The target is a DUF2059 domain-containing protein from Bacteroides.

Target sequence: MRKLFFMAAMCIAMLSMQSAGVYAQDVNGKYKETLYKMMDKSGGLEAVKQMVPQLVGMMKQQAASQPDSFWEDFTKRWTKQFIDKMVERYAPIYQKYLTQGDLEAILAFYDTPVGQKMSAATPPITKEGMQMGQQLGMEIGQQMQSEIANMVSK

Starting minibinder: SLMIALLEALLDFAKDQADDEEDKKKVLIVGKAFQKMLKKMMKELSKQDDEESKEELAQLKSMYKQAQAAIEAIEEEIEESN

Co-folded model of the target and the binder:
């Protein structure tokens, strides 16, 4: 339940940036297509690709009268639309720092054996890193409570 | 403004499907399912009593109202074209 609230809030935040400040975008289509491929091959779109089916699954439970093909079609269309808008908004930001040639070099890296290994490892490393960060936060919190208790006893 | 993003996705479906009654009906089905999901989330969130939960609840309530307005507008368009 809390995980789905966070995912919904992230979706809303990402789309609200388009509403709050639309700037003239003058990024060509080749750059945007290459950026999409780079984000996809790096594993950077995996969170979105996993989040949308989970949200649709919750909606499907609330309106189960439609066949699975209806919800599959909606999932595919909404995922594509969200990713396309995300790439459109990120393209002018990326272009300030990375050229077309830089994106192509990054794509070529992900086609190497170590690049493919890194792409496959990124999601589980991110997940384990988040779990470790939560555990570290609890340990620091307990340490702070112990230090406060020692200060009071003195 | 954060809660506008999912509503804009639903409105974008409606705008892209303005001339096709079948796709408007599909958007209504999804929109109503979305509202039911929000209502369930609001019910669970209302059981919590911290300030963060109260703020999130207010955002979900606003999204629910905006989804309702969009659904009613689409339903009116279907009725007027018939």
């Amino acid at each position: 339940m809390r995980k789905l609230f966070f995912m919904a809030a992230m979706c809303i935040a990402m789309l609200s940036m388009q509403s709050a400040g639309v700037y003239a975008q003058d990024v060509n289509g080749k750059y945007k297509e290459t950026l999409y491929k780079m984000m996809d091959k790096s594993g950077g779109l995996e969170a979105v690709k996993q989040m949308v089916p989970q949200l649709v699954g919750m909606m499907k439970q609330q309106a189960a009268s439609q066949p699975d093909s209806f919800w599959e079609d909606f999932t595919k269309r909404w995922t594509k639309q969200f990713i396309d808008k995300m790439v459109e908004r990120y393209a002018p930001i990326y272009q300030k720092y990375l050229t077309q040639g830089d994106l192509e070099a990054i794509l070529a890296f992900y086609d190497t054996p170590v690049g493919q290994k890194m792409s496959a490892a990124t999601p589980p490393i991110t997940k384990e890193g988040m779990q470790m960060g939560q555990q570290l936060g609890m340990e620091i919190g307990q340490q702070m409570q112990s230090e406060i208790a020692n200060m009071v006893s003195k | 403004s954060l809660m506008i993003a999912l509503l804009e996705a639903l409105l974008d479906f409606a705008k892209d499907q303005a001339d096709d009654e079948e796709d408007k009906k599909k958007v209504l089905i999804v929109g109503k399912a979305f509202q039911k999901m929000l209502k369930k989330m609001m019910k669970e969130l209302s059981k919590q009593d911290d300030e963060e939960s109260k703020e999130e609840l207010a955002q979900l309530k606003s999204m629910y109202k905006q989804a309702q307005a969009a659904i009613e507008a689409i339903e009116e368009e279907i009725e007027e074209s018939n």

All structures and binding outcomes here are computed predictions, not measurements.

The M3Y and V30W variant's predicted affinity stays about level with the parent sequence. On binder helix 2, Trp30 keeps valine's contacts with target Phe70 and Phe74 and adds Trp71, while Tyr3 on helix 1 loses a faint touch on target Ile12. The larger ring fits, but neither edit is kept.

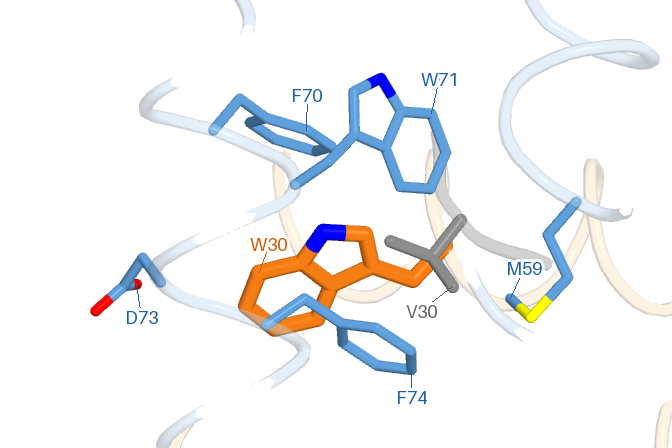
V30W near target Phe70, Trp71 and Phe74, with the old side chain gray, the new one orange and target residues blue. The close-ups each come from a single predicted structure, whose polar contacts are dashed; the description keeps to bonds found in a majority of the models.

After L6M and E44K, the binder is expected to bind as before. Leu6 only grazes the target, whereas flexible Met6 settles against its Trp78 and Phe82, and Lys44 brushes target Met1. The added packing brings no evident gain, and the parent sequence stays.

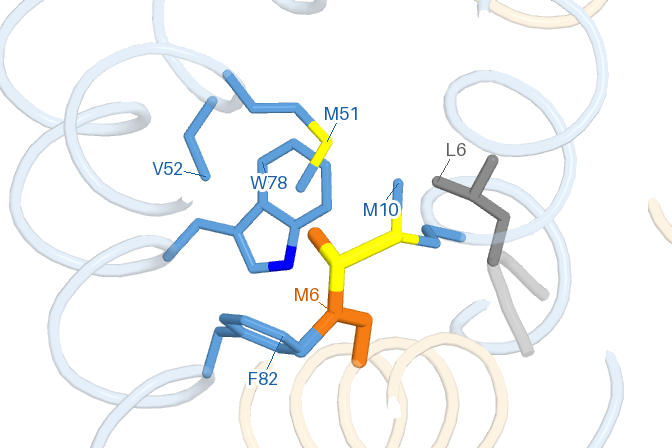
L6M near target Trp78 and Phe82, with the old binder laid onto the new pose.

Checked in silico, K26E with K40Q looks like a wash. Glu26 still rests on target Phe70 and forms a salt bridge with target Arg77, but repulsion from the target's nearby Asp73 may cancel the benefit. Gln40 gives up a marginal contact with target Gln62.

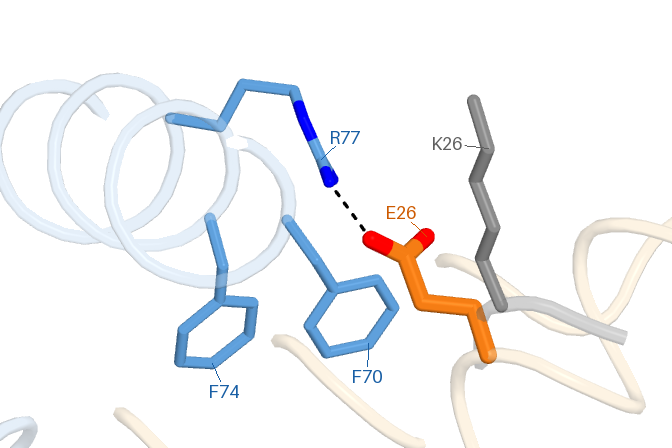
K26E beside target Phe70, Phe74 and Arg77.

With L2F, D23E and M41L, the modelled complex seems just as tightly bound. Phe2 reaches target Phe82, Glu23 pairs with target Arg77, and Leu41 trades target Phe5 and Met58 for Leu4 and Ala8. The pose shifts, separating binder Phe13 from target Trp78 and binder Met37 from target Met59, so gains and losses may balance.

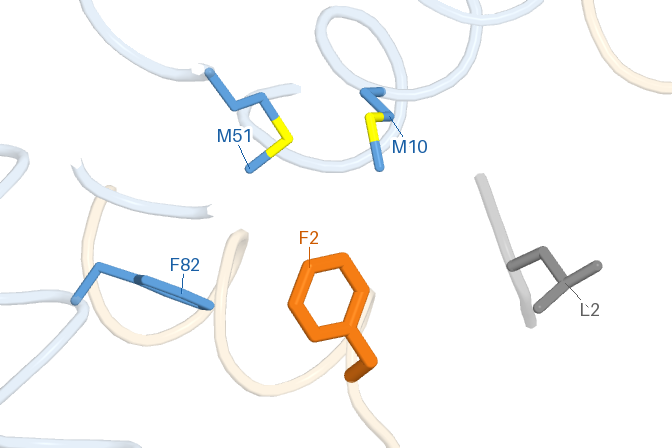
L2F near target Met51 and Phe82, with the old binder laid onto the new pose.

Here A5L, L6F and F34V lower predicted binding. In the parent sequence, Ala5 sits against target Leu15 and Phe34 against target Met59, but the variant cannot be placed reliably. Extra bulk on binder helix 1 or lost packing on helix 2 could be responsible.

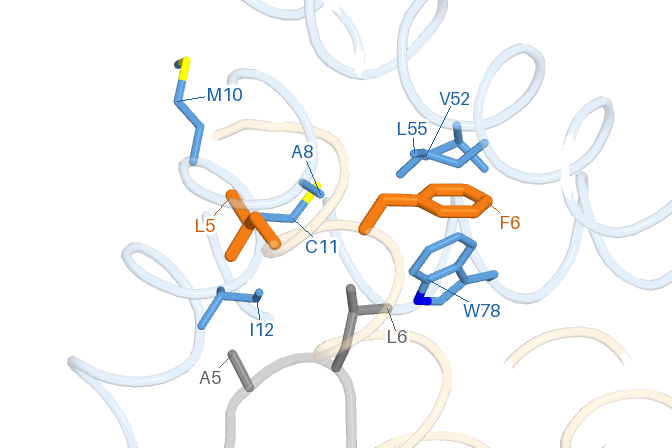
L6F and A5L overlaid on the earlier pose, near target Ile12, Leu55 and Trp78.

The A9T and F13E variant's computed affinity roughly matches that of the parent sequence. Where Ala9 simply touches target Trp78, Thr9 hydrogen-bonds to it and also meets target Phe82 and Lys85. Glu13 surrenders phenylalanine's packing against target Phe74, Arg77 and Trp78, perhaps offsetting both that gain and new contacts with the target's N-terminus.

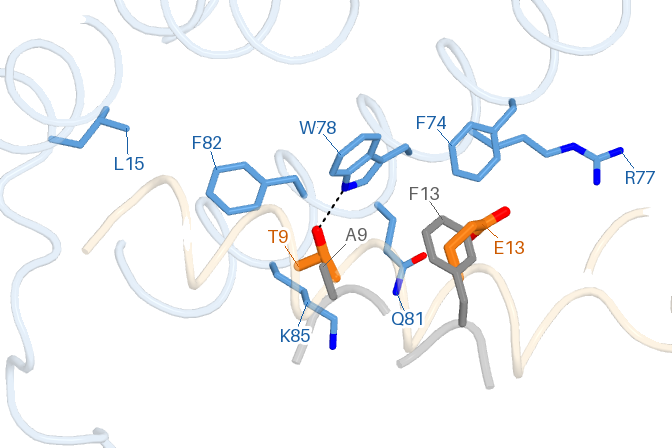
F13E and A9T among target Phe74, Arg77, Trp78, Phe82 and Lys85.

After E8D and I29V, the binder is predicted to hold on much as before. In a shifted pose, Asp8 touches target Lys85 and forms a salt bridge with target Arg89, where Glu8 has no steady partner. The smaller Val29 retains target Gln66 and Phe70. The new charge pair may add little because water competes for it.

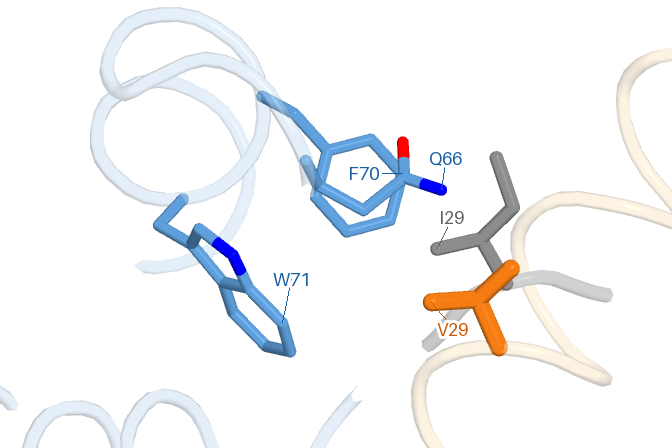
I29V beside target Gln66, Phe70 and Trp71.

In silico, the combination of A5R, K26Y and A33V looks like a downgrade. No dependable pose emerges. Binder Ala5 and Ala33 lie directly against target Leu15 and Met59, respectively, so larger residues may crowd those spots, though Tyr26 could also contribute.

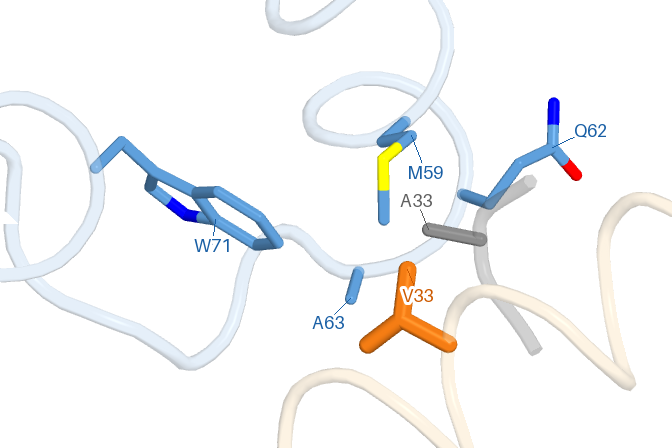
A33V near target Met59, Gln62, Ala63 and Trp71.

With F13Y, A33E and M37L, the predicted complex seems more loosely bound, and its arrangement is uncertain. Glu33 would put a charge against the target's nonpolar Met59, while branched Leu37 may fit target Met58 and Met59 less well than methionine does. Tyr13's added hydroxyl is another possible cause.

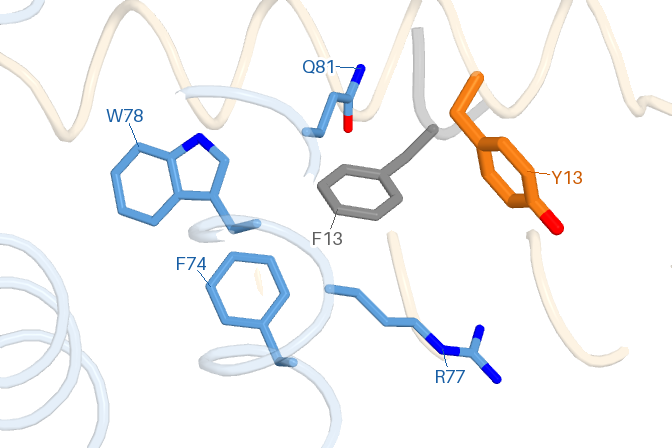
F13Y overlaid on the earlier pose, near target Phe74, Arg77, Trp78 and Gln81.

Here L2V and M37R reduce computed binding, leaving no trustworthy pose. Leu2 is only lightly engaged in the parent sequence, so suspicion falls more on Arg37, which would bring a charge to the greasy patch at target Met58 and Met59.

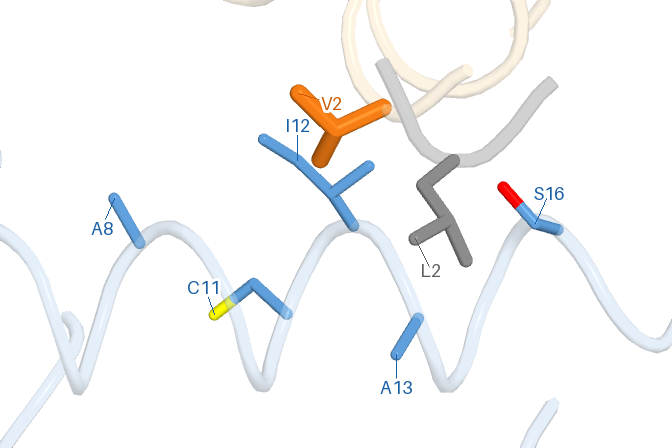
L2V overlaid on the earlier pose, near target Ile12, Ala13 and Ser16.

The L6F, F34A and L45M variant's predicted affinity sinks below that of the parent sequence. Its placement is unclear, but Ala34 removes the ring that rests on target Met59, whereas Leu45 has no steady contact to lose. This is the second setback combining Phe6 with a smaller residue 34, so those effects remain entangled.

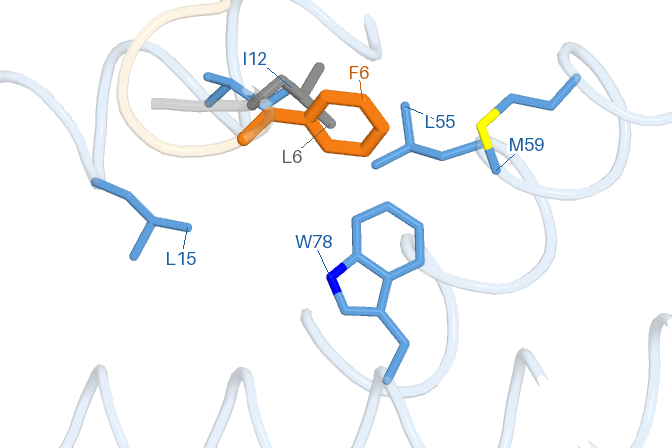
L6F near target Ile12, Leu55, Met59 and Trp78.

After A33S and F34P, the binder is expected to bind far more loosely, and it finds no convincing position. Both original residues touch target Met59. Serine adds polarity there, while proline removes an aromatic ring and lacks the backbone NH a helix relies on, plausibly distorting binder helix 2.

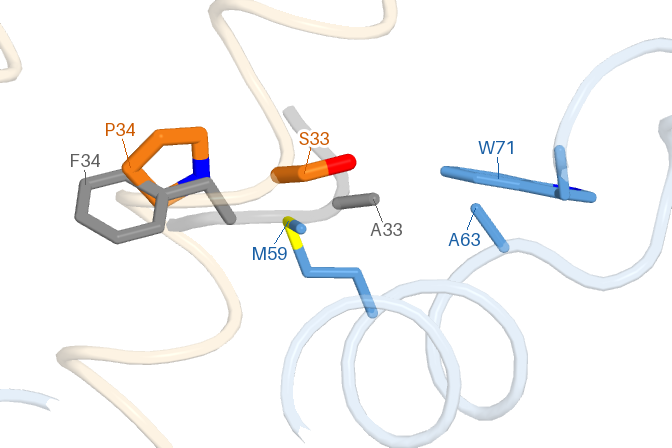
A33S and F34P overlaid on the earlier pose, near target Met59, Ala63 and Trp71.

Checked computationally, A14L, Q17E and E79A together look like an upgrade, and this variant replaces the starting design as the parent sequence. The positions lie in binder helix 1, the following loop and helix 3, and none steadily contacts the target before or after. Elsewhere, binder Leu2 gains target Val48 and Phe82, Ala5 gains target Phe82, and Phe13 loses target Trp78. The edits may indirectly adjust how helix 1 sits, but their own contacts do not explain the improvement.

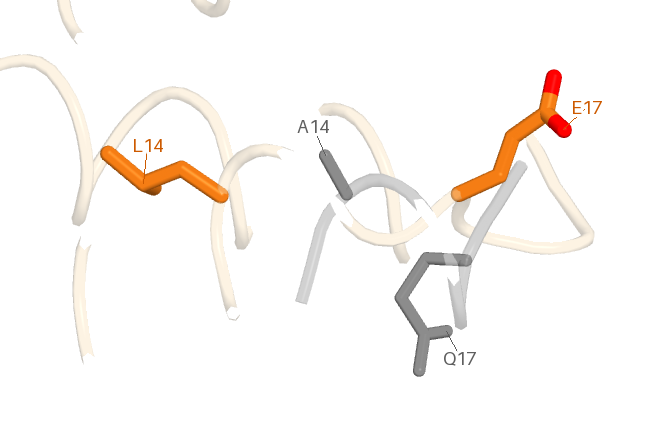
Q17E and A14L, with no target residue close enough to be drawn.

With L10M, A33F and K40R, the modelled complex seems far more loosely bound and has no reliable arrangement. In the parent sequence, Ala33 nestles against target Met59 and Ala63, where a phenyl ring may not fit. Replacing Leu10 could also disturb packing against target Met59, Phe74 and Trp78, while Lys40 only skims target Gln62. The edits are dropped.

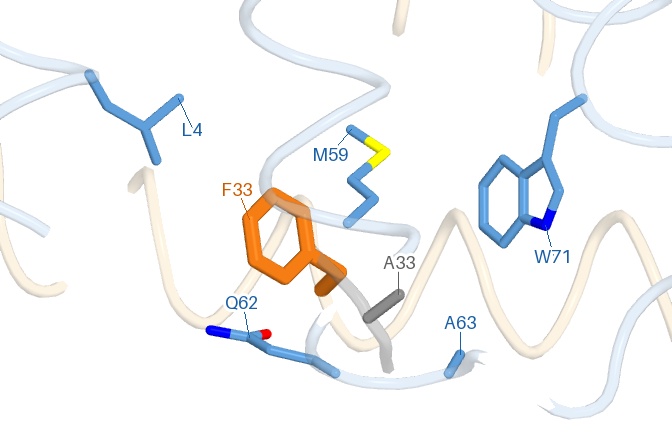
A33F near target Met59, Gln62, Ala63 and Trp71.

Here L10A and F13M raise predicted binding, and both join the parent sequence. Ala10 keeps only target Trp78, while Met13 retains target Phe74 and Gln81 and adds Arg77 and Trp78. The pose shifts, and binder Ala33 leaves target Ala63. A small residue one turn from a flexible one may let helix 1 settle more snugly, though neither edit can be credited alone.

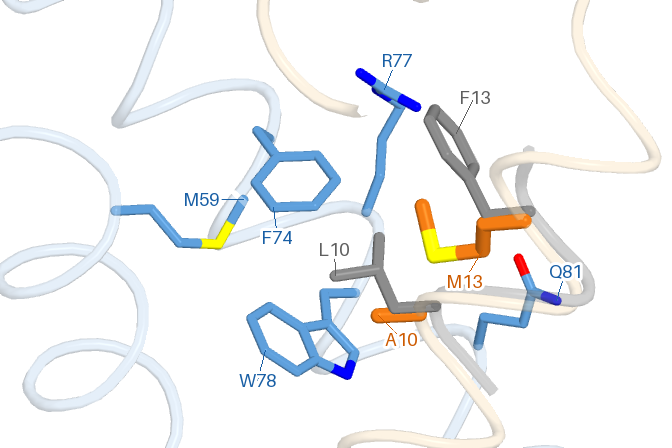
F13M and L10A among target Met59, Phe74, Arg77, Trp78 and Gln81.

The L6I, L7S and M37N variant's computed affinity falls far below that of the parent sequence, with no credible pose. Binder Leu6 is by now surrounded by target Met51, Val52, Leu55, Trp78 and Phe82, a pocket that isoleucine's different branching may not suit. Polar Asn37 replaces a methionine lying against target Leu55, Met58 and Met59, and Ser7 removes more nonpolar surface. None of these edits is kept.

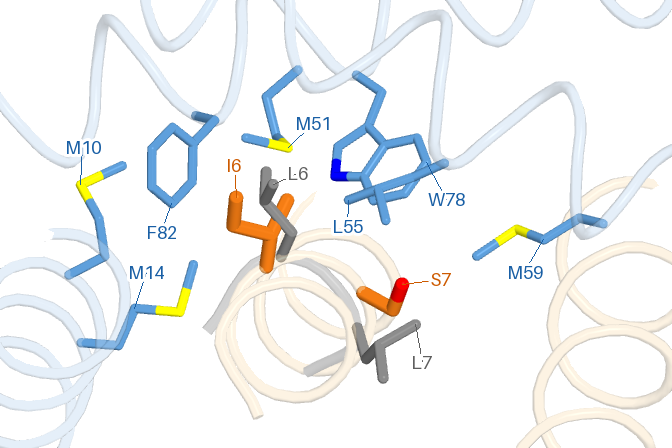
L6I and L7S near target Met51, Leu55, Trp78 and Phe82.

The best design carries L10A, F13M, A14L, Q17E and E79A, and is predicted to bind far better than the start, with a confidently modelled interface.

Final sequence: SLMIALLEAALDMLKDEADDEEDKKKVLIVGKAFQKMLKKMMKELSKQDDEESKEELAQLKSMYKQAQAAIEAIEEEIAESN

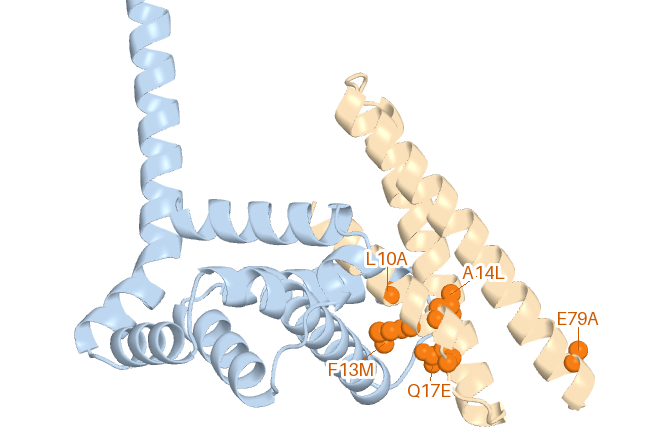
The whole final complex, with the target pale blue, the binder pale orange and side chains that differ from the start as orange spheres.

For this target, the predictions favor a largely nonpolar face spread over two binder helices. On helix 1, Leu2, Met3, Ala5 and Leu6 cover the target patch around Val48, Met51 and Phe82, while small Ala10 and flexible Met13 meet target Trp78. Acidic Asp12 and Glu17 pair with target Lys85 and Arg77, respectively, although variants adding salt bridges elsewhere show no net gain. On helix 2, Lys26, Ile29 and Val30 offer hydrocarbon surface to target Phe70 and tolerate some substitution, while Ala33, Phe34, Met37 and Met41 cover the region around target Met58 and Met59.

The predictions also favor keeping binder position 33 small, 34 aromatic and 37 a methionine: every variant altering them fares worse, though always with more than one edit. At position 6, they favor leucine or methionine over phenylalanine or isoleucine, with the same caveat. They argue against charged or polar side chains facing the target's Met58 and Met59, and against proline within an interface helix.